A site that mixes greasy surface, exposed backbone and negative charge poses a chemical problem: a binder must cover the hydrophobic groups while finding partners for the polar ones beside them. The target here, a DUF835 domain-containing protein from Asanoa, presents aromatic side chains on its strands, aspartates in nearby loops and a methionine-rich N-terminus.

Target sequence: MMSLLVHAYVRGPAGEMLFLDGPAGSDLAGPTTARTGIYGAPCVVALGARMLPMLATQDVYAETAAELDALDADCVLLLDNLGYVSASVGRDPDFLTQRLTNIADAINRARSAGGSVVIW

Starting minibinder, 89 residues long: KPPFGKRMGLTADELRRLKIKFGAVLRKFIKKRLAGKMTTAQIINVFKIYFSDFDDEDLDEIADFIDESYDAGEVNDAKIDAFTDSLLG

The predicted pose of the binder on its target:
């Protein structure tokens, strides 16, 4: 089972992804089954998340300020409703907090550098 | 031994996306190795988590490539791409 990863990056002159450095463990966004079992779960869609549920069917790139804001709003939404999400998807709230915080922290690193975020 | 993509039955699109992800991750960790921030053994432990379907032979090949890049003192994109194609298919 492969891991779902989150990376903050800038693009170099040749268009290459240059990852922004983060703490150990900061790249983890969950197991690949989290695409449908967490981020794309019916409860998350019902809460009104917009970008995270796209992980059920694709990799997510947030490459504009508006896209970074939308992805961050999804993280805030799930964290504000953590008990409901935890109960609905059958995942420990500390696990969900750690993975959502990794995504939110990557967004902050990207904003600071004028960069982007990918979840894949 | 068949390459990883064939062993996992990946579609052409799944394989293409995995190559991009794997190559970017491998480049990051070769940079960390060259900077002295991680040993090859520490990097392989991360690859076990990120790409948990790799078997020990796959991981040994990755370790050898990281060691070769370290010994050469280089982050060589053409070599990373060729290695990625060889490992994944």
């Amino acid at each position: 089972m492969m891991s779902l990863l989150v990376h903050a990056y800038v693009r170099g002159p040749a268009g290459e992804m240059l990852f922004l450095d983060g703490p150990a463990g900061s790249d983890l966004a969950g197991p690949t089954t989290a695409r449908t079992g967490i981020y794309g779960a019916p409860c998350v869609v019902a809460l009104g998340a917009r970008m995270l549920p796209m992980l059920a069917t694709q990799d997510v790139y947030a490459e504009t300020a508006a896209e970074l804001d939308a992805l961050d709003a999804d993280c805030v939404l799930l964290l504000d409703n953590l008990g409901y999400v935890s109960a609905s998807v059958g995942r420990d709230p500390d696990f969900l907090t750690q993975r959502l915080t990794n995504i939110a922290d990557a967004i902050n690193r990207a904003r600071s550098a004028g960069g982007s975020v990918v979840i894949w | 031994k068949p390459p990883f993509g064939k062993r996992m039955g990946l579609t052409a699109d799944e394989l293409r996306r995995l190559k991009i992800k794997f190559g970017a991750v491998l480049r990051k960790f070769i940079k960390k190795r060259l900077a002295g921030k991680m040993t090859t053994a520490q990097i392989i432990n991360v690859f076990k988590i990120y790409f948990s379907d790799f078997d020990d032979e796959d991981l040994d090949e990755i370790a050898d490539f990281i060691d070769e890049s370290y010994d050469a003192g280089e982050v060589n994109d053409a070599k990373i791409d060729a290695f990625t194609d060889s490992l994944l298919g």

Structures and outcomes alike are in silico predictions, drawn from a model's view of the interface rather than from measurement.

The binder meets the site with its second helix, the end of its third helix and adjoining loops. Each variant makes one substitution in the best design so far. Residues belong to the binder unless identified as the target's.

Does serine 52 to glutamine weaken binding?

Result: Yes, it is predicted to. In the loop after the third helix, the Ser52 side chain hydrogen-bonds to the backbone of the target's Met1. Gln52 bonds there through its own backbone instead, suggesting that the short hydroxyl suits this spacing better.

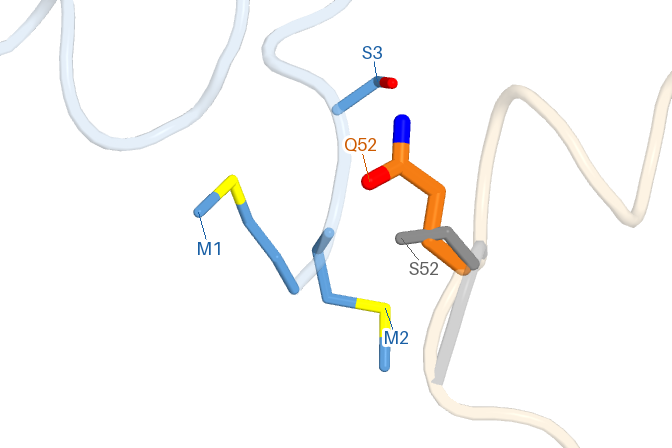
Serine 52 to glutamine, with the old side chain gray, the new one orange and the target's Met1, Met2 and Ser3 blue. Here and below, any dashes link polar atoms that lie close in one sampled model; a bond that most other predictions lack is treated as absent in the text.

Can you say what serine 52 to proline does to the interaction?

Result: It greatly loosens the modelled interaction. Proline rests against the target's Met2 but gives up the bond to the target's Met1. It has neither a hydroxyl nor a backbone NH, and its ring may also strain the loop.

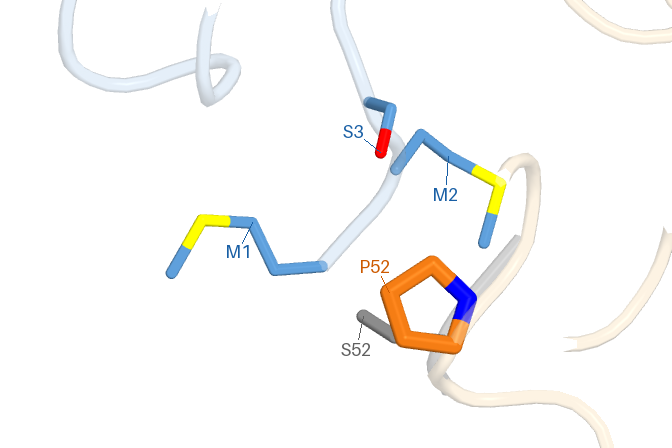
Serine 52 to proline, beside the target's Met1, Met2 and Ser3.

Can phenylalanine 51 to leucine be regarded as beneficial for engaging the target?

Result: No, it is predicted to be detrimental. Either loop residue touches the target's Met2, and Val25 and Tyr50 now join in. However, Arg17 loses its salt bridge to the target's Asp59, and Lys21 leaves the target's Leu5. The larger ring may keep the wider interface aligned.

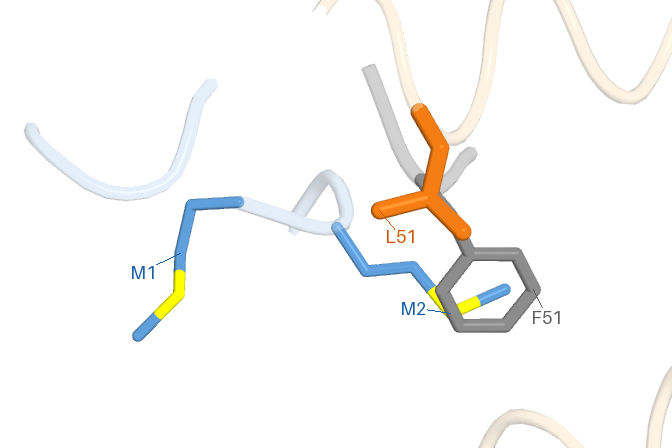
Phenylalanine 51 to leucine, with the target's Met1 and Met2.

Can you tell whether isoleucine 20 to lysine damages the interface?

Result: It does not; predicted binding improves, and Lys20 is carried forward. On the second helix, Ile20 lies against the target's Trp120. Lysine keeps that contact and adds a hydrogen bond to the target's Tyr61, probably because it combines a hydrocarbon stem with a polar tip.

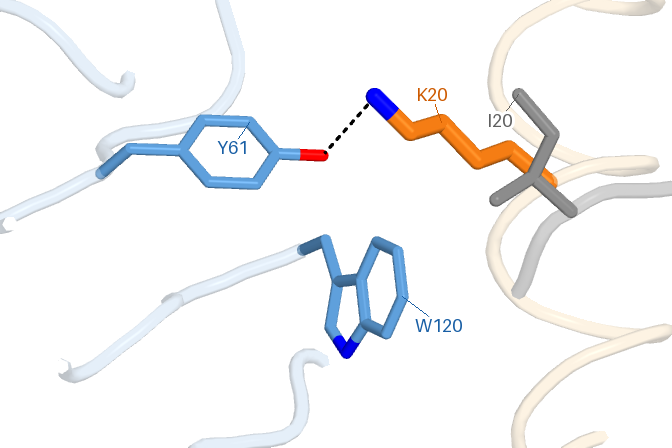
Isoleucine 20 to lysine, with the target's Tyr61 and Trp120.

Would ordering arginine 17 to tyrosine give me a better binder than I have now?

Result: No, a far worse one is expected. Arg17, on the second helix, pairs with the target's Asp59 despite the like charge of the target's Arg35 nearby. The variant cannot be placed reliably, so losing that salt bridge is only a plausible cause.

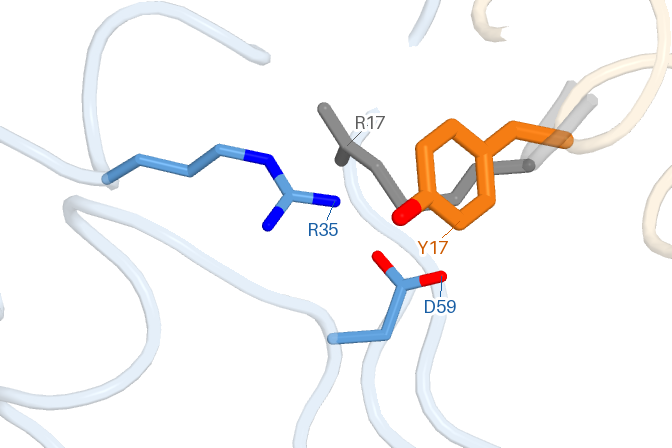
Arginine 17 to tyrosine, with the target's Arg35 and Asp59.

Does isoleucine 49 to serine weaken binding?

Result: Yes, predicted binding falls sharply. Ile49, on the third helix, hydrogen-bonds through its backbone to the target's Ser3, which Ser49 hardly reaches. A bulky hydrophobic side chain may be what holds that backbone in position.

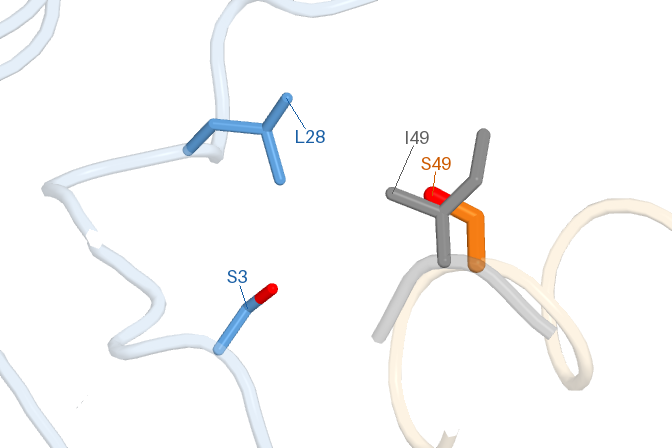
Isoleucine 49 to serine, near the target's Ser3 and Leu28.

What does lysine 32 to isoleucine do to the interaction?

Result: It loosens the computed interaction severely. Lys32 reaches from the second helix to form a salt bridge with the target's Asp21. No dependable arrangement emerges for the variant, perhaps because a short, uncharged side chain offers that carboxylate nothing.

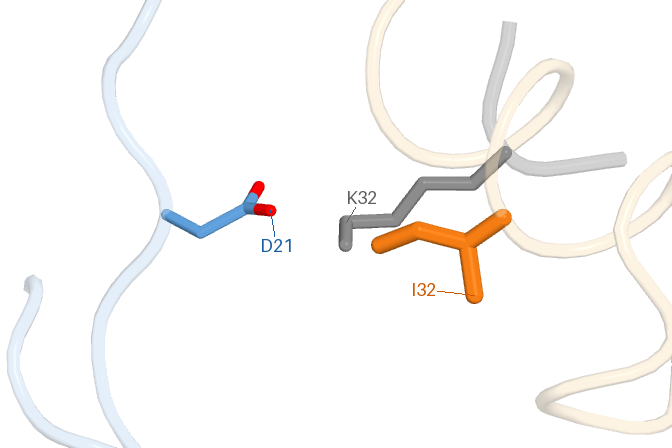
Lysine 32 to isoleucine, with the target's Asp21.

Can leucine 18 to arginine be considered beneficial?

Result: No, it is strongly detrimental in the prediction. Both side chains meet the target's Met2 from the second helix. Lys21 gains contact with that methionine, but Phe4 loses it, and Arg17 parts from the target's Asp59 and Arg35. Charge in this greasy spot probably unsettles its neighbours.

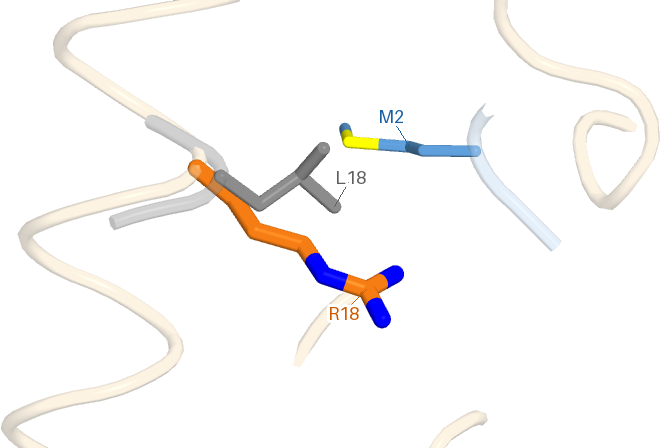
Leucine 18 to arginine, beside the target's Met2.

Would you be able to tell me whether valine 25 to tryptophan damages the interface?

Result: Yes, binding is expected to suffer badly. Val25, on the second helix, only grazes the target's Leu5, His7 and Phe19. The variant has no trustworthy placement; the gap may simply be too small for an indole ring.

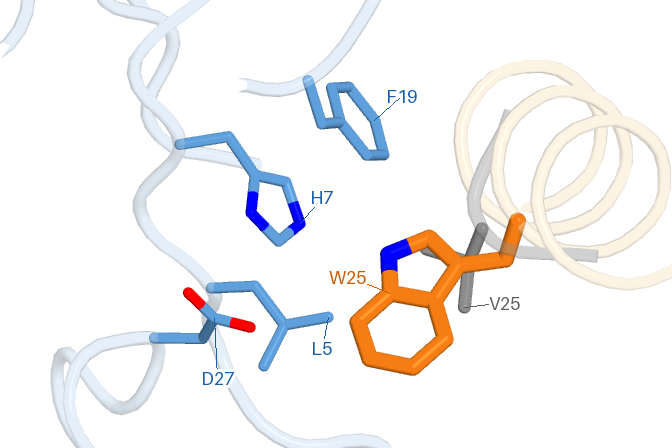
Valine 25 to tryptophan, with the target's Leu5, His7, Phe19 and Asp27.

Would choosing lysine 21 to glutamate give me a better binder?

Result: No, it is predicted to be far worse. From the second helix, Lys21 hydrogen-bonds to the backbone of the target's Ser3 and Trp120 and lies against the target's Leu5 and Trp120. The variant's position is uncertain, but glutamate cannot donate bonds to backbone carbonyls, a likely reason for the loss.

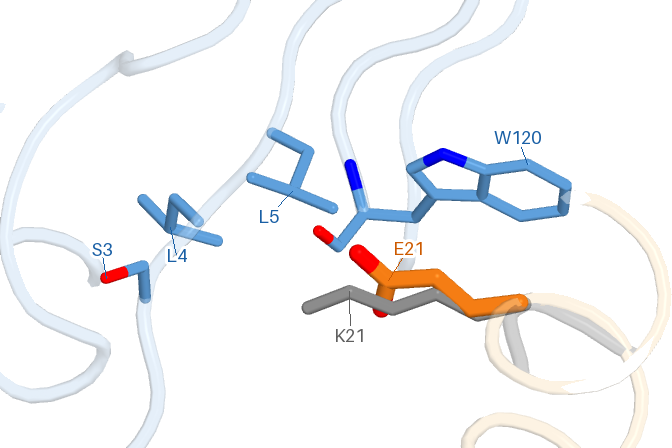
Lysine 21 to glutamate, laid onto the earlier design's pose, with the target's Ser3, Leu4, Leu5 and Trp120.

Does serine 52 to arginine weaken binding?

Result: Yes, modelled binding weakens. Arginine leans on the target's Met1 without hydrogen-bonding to its backbone. As with glutamine and proline, the new contact seems a poor exchange for serine's hydroxyl.

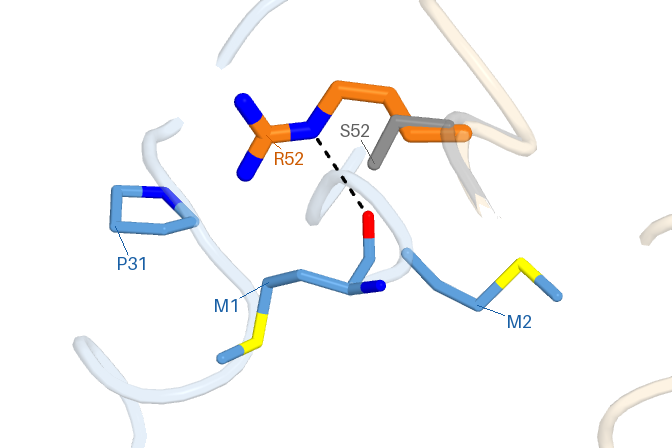
Serine 52 to arginine, with the target's Met1, Met2 and Pro31.

Can you say what lysine 20 to arginine does to the interaction?

Result: Nothing notable; the predicted interaction holds, and Lys20 stays. Arginine likewise bonds to the target's Tyr61 and covers the target's Trp120, so either long, positive side chain appears to serve.

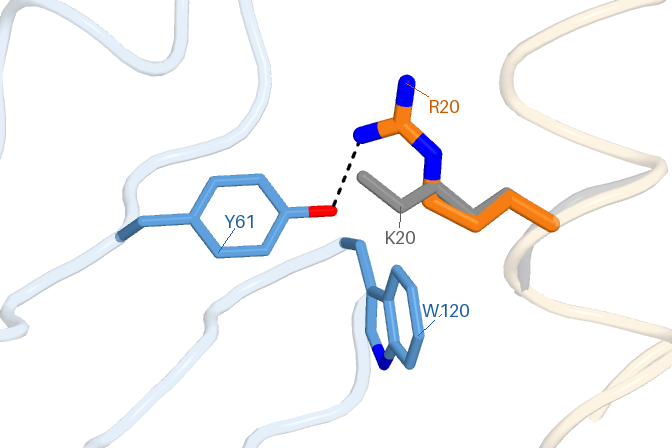
Lysine 20 to arginine, with the target's Tyr61 and Trp120.

Can alanine 24 to phenylalanine be regarded as beneficial?

Result: No, it is computed to be highly detrimental. Ala24, on the second helix, nestles against the target's Phe19 and Trp120. Phenylalanine keeps both and also reaches the target's His7 and Met17, while Arg17 moves clear of the target's Arg35. These contacts do not explain the loss, though the ring might prevent close seating.

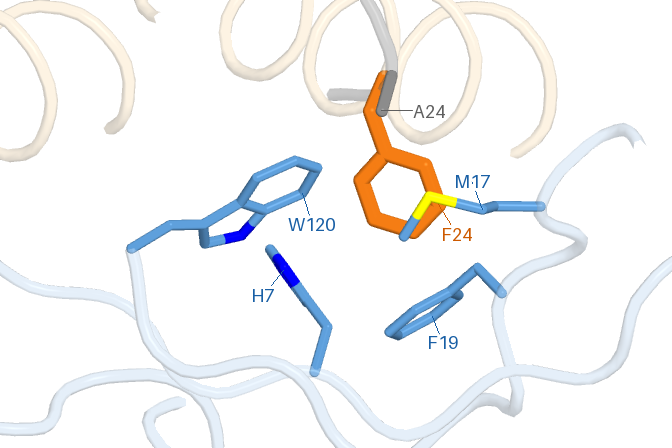
Alanine 24 to phenylalanine, among the target's His7, Met17, Phe19 and Trp120.

Can you tell whether tyrosine 50 to phenylalanine damages the interface?

Result: Yes, predicted binding suffers greatly. This third-helix position keeps its backbone bond to the target's Ser3 and its packing against the target's Leu5, Asp27 and Leu28. Only the hydroxyl's hydrogen bond to that aspartate disappears, which suggests it matters considerably.

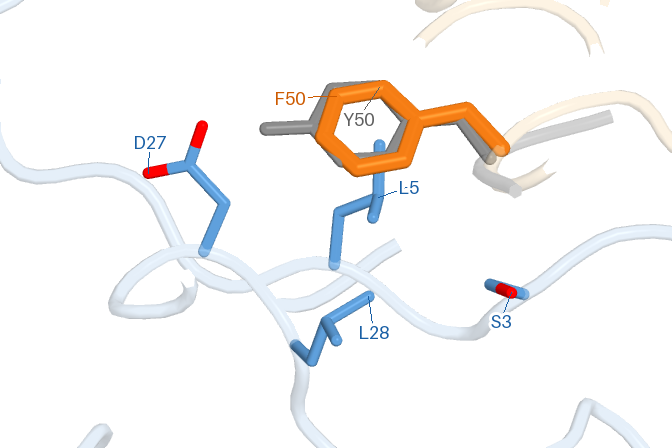
Tyrosine 50 to phenylalanine, with the target's Ser3, Leu5, Asp27 and Leu28.

Would ordering tyrosine 50 to glutamate give me a better binder?

Result: No, a worse one is expected. Contacts with the target's Ser3 and Leu5 survive, and Phe51 now touches that leucine too. But packing against the target's Leu28 goes, and a like charge replaces the bond to the target's Asp27, probably repelling it. The contacts leave unclear why this costs less than phenylalanine.

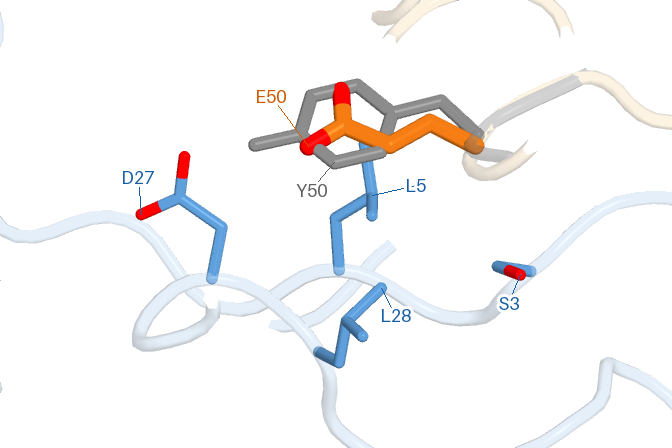
Tyrosine 50 to glutamate, with the target's Ser3, Leu5, Asp27 and Leu28.

Does isoleucine 49 to threonine weaken binding?

Result: Yes, in the prediction it does. The backbone bond to the target's Ser3 remains, while Arg27 gains contact with the target's Glu16 and Phe4 leaves the target's Met2. Threonine branches like isoleucine, which may explain why it costs less than serine.

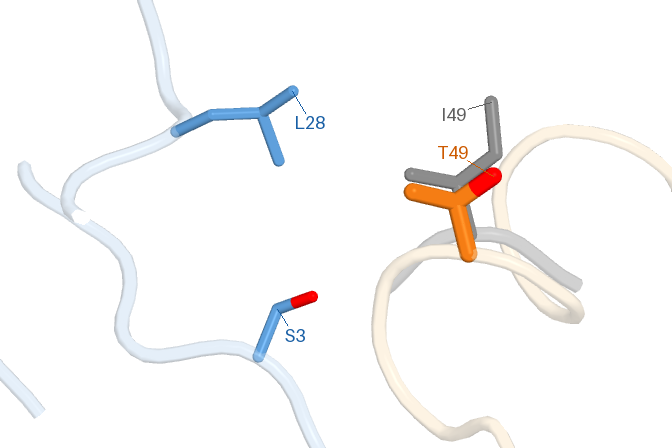
Isoleucine 49 to threonine, near the target's Ser3 and Leu28.

What does aspartate 53 to phenylalanine do to the interaction?

Result: It loosens the modelled interaction. This loop position still touches the target's Met1 but no longer hydrogen-bonds to its backbone, and Phe4 loses the target's Met2. Hydrophobic contact alone apparently cannot replace the polar bond.

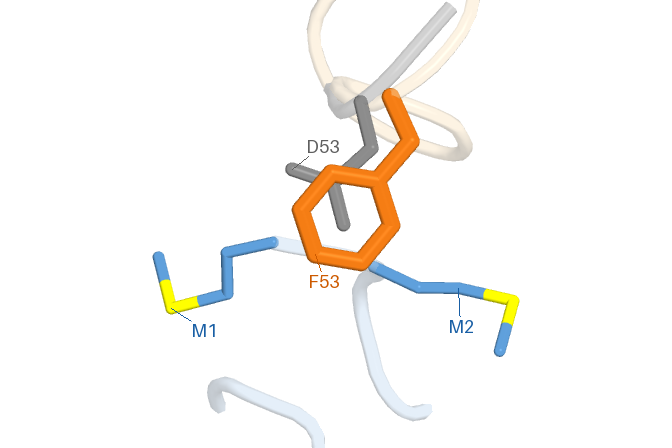
Aspartate 53 to phenylalanine, beside the target's Met1 and Met2.

Can isoleucine 62 to threonine be regarded as beneficial?

Result: Yes, it is predicted to be beneficial, and Thr62 joins Lys20 in the best design so far. Neither side chain, on the fourth helix, makes lasting contact with the target. Elsewhere, Ser52 gains a hydrogen bond to the backbone of the target's Met2, and Asp53 settles against that methionine. The effect seems indirect, perhaps through a shift of their loop.

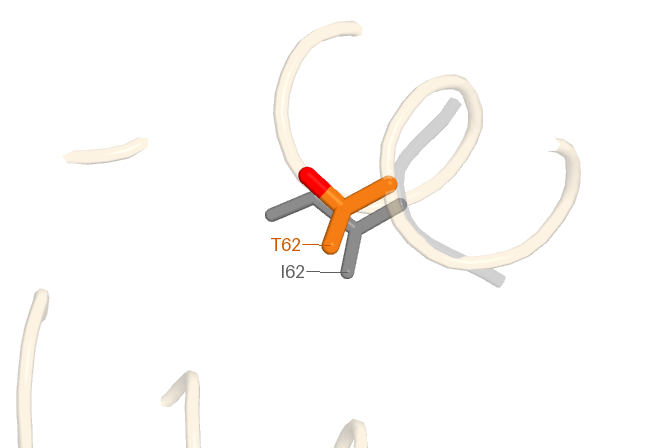
Isoleucine 62 to threonine, with no target residue close enough to be drawn.

Would you be able to tell me whether lysine 28 to tyrosine damages the interface?

Result: It does not; computed binding improves, and Tyr28 is kept. This second-helix position stays against the target's Phe19 but trades a salt bridge with the target's Asp27 for a hydrogen bond to the target's Asp21. Val25 now also presses on the target's Phe19, while Arg27 loses a salt bridge to the target's Glu16 and Ser52 its bond to the target's Met2. A ring with a polar tip plausibly suits this border between aromatic and acidic surface.

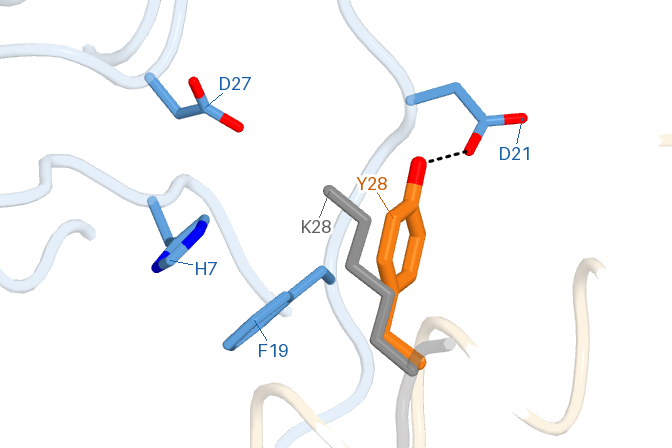
Lysine 28 to tyrosine, with the target's His7, Phe19, Asp21 and Asp27.

The overall best design combines isoleucine 20 to lysine, isoleucine 62 to threonine and lysine 28 to tyrosine. It is predicted to bind far better than the starting design, and its interface is modelled with confidence.

Final sequence: KPPFGKRMGLTADELRRLKKKFGAVLRYFIKKRLAGKMTTAQIINVFKIYFSDFDDEDLDETADFIDESYDAGEVNDAKIDAFTDSLLG

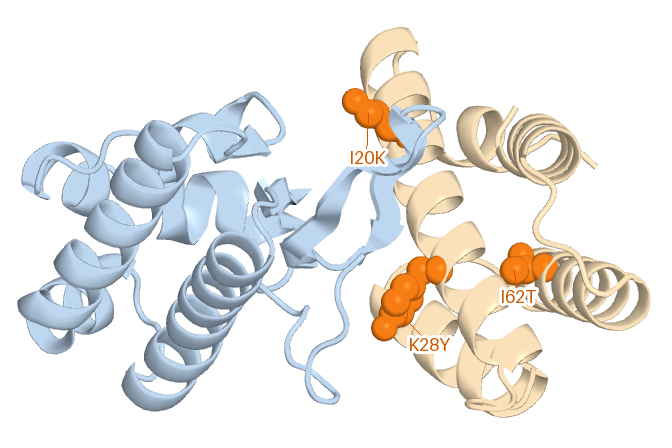
The whole final complex, with the target pale blue, the binder pale orange and the side chains that differ from the start as orange spheres.

Over the target's aromatic patch, the predictions favor side chains that both pack and hydrogen-bond: lysine or arginine at binder position 20 for the target's Trp120 and Tyr61, Lys21 for the target's Leu5 and exposed backbone, and Tyr28 for the target's Phe19 and Asp21. Between them, they favor the small Ala24 and Val25. The target's aspartates call for partners, with Arg17 facing its Asp59, Lys32 its Asp21 and the Tyr50 hydroxyl its Asp27.

At the target's N-terminus, the predictions favor hydrophobic Leu18 and Phe51 around its Met2, backbone bonds from Ile49 and Tyr50 to its Ser3, and the short, polar Ser52 and Asp53 along the backbone of its Met1. Away from the interface, Thr62 is preferred to isoleucine. They argue against large rings at binder positions 24 and 25, arginine at 18, acids at 21 and 50, small polar residues at 49, and giving up a hydrogen bond or salt bridge for hydrophobic bulk alone.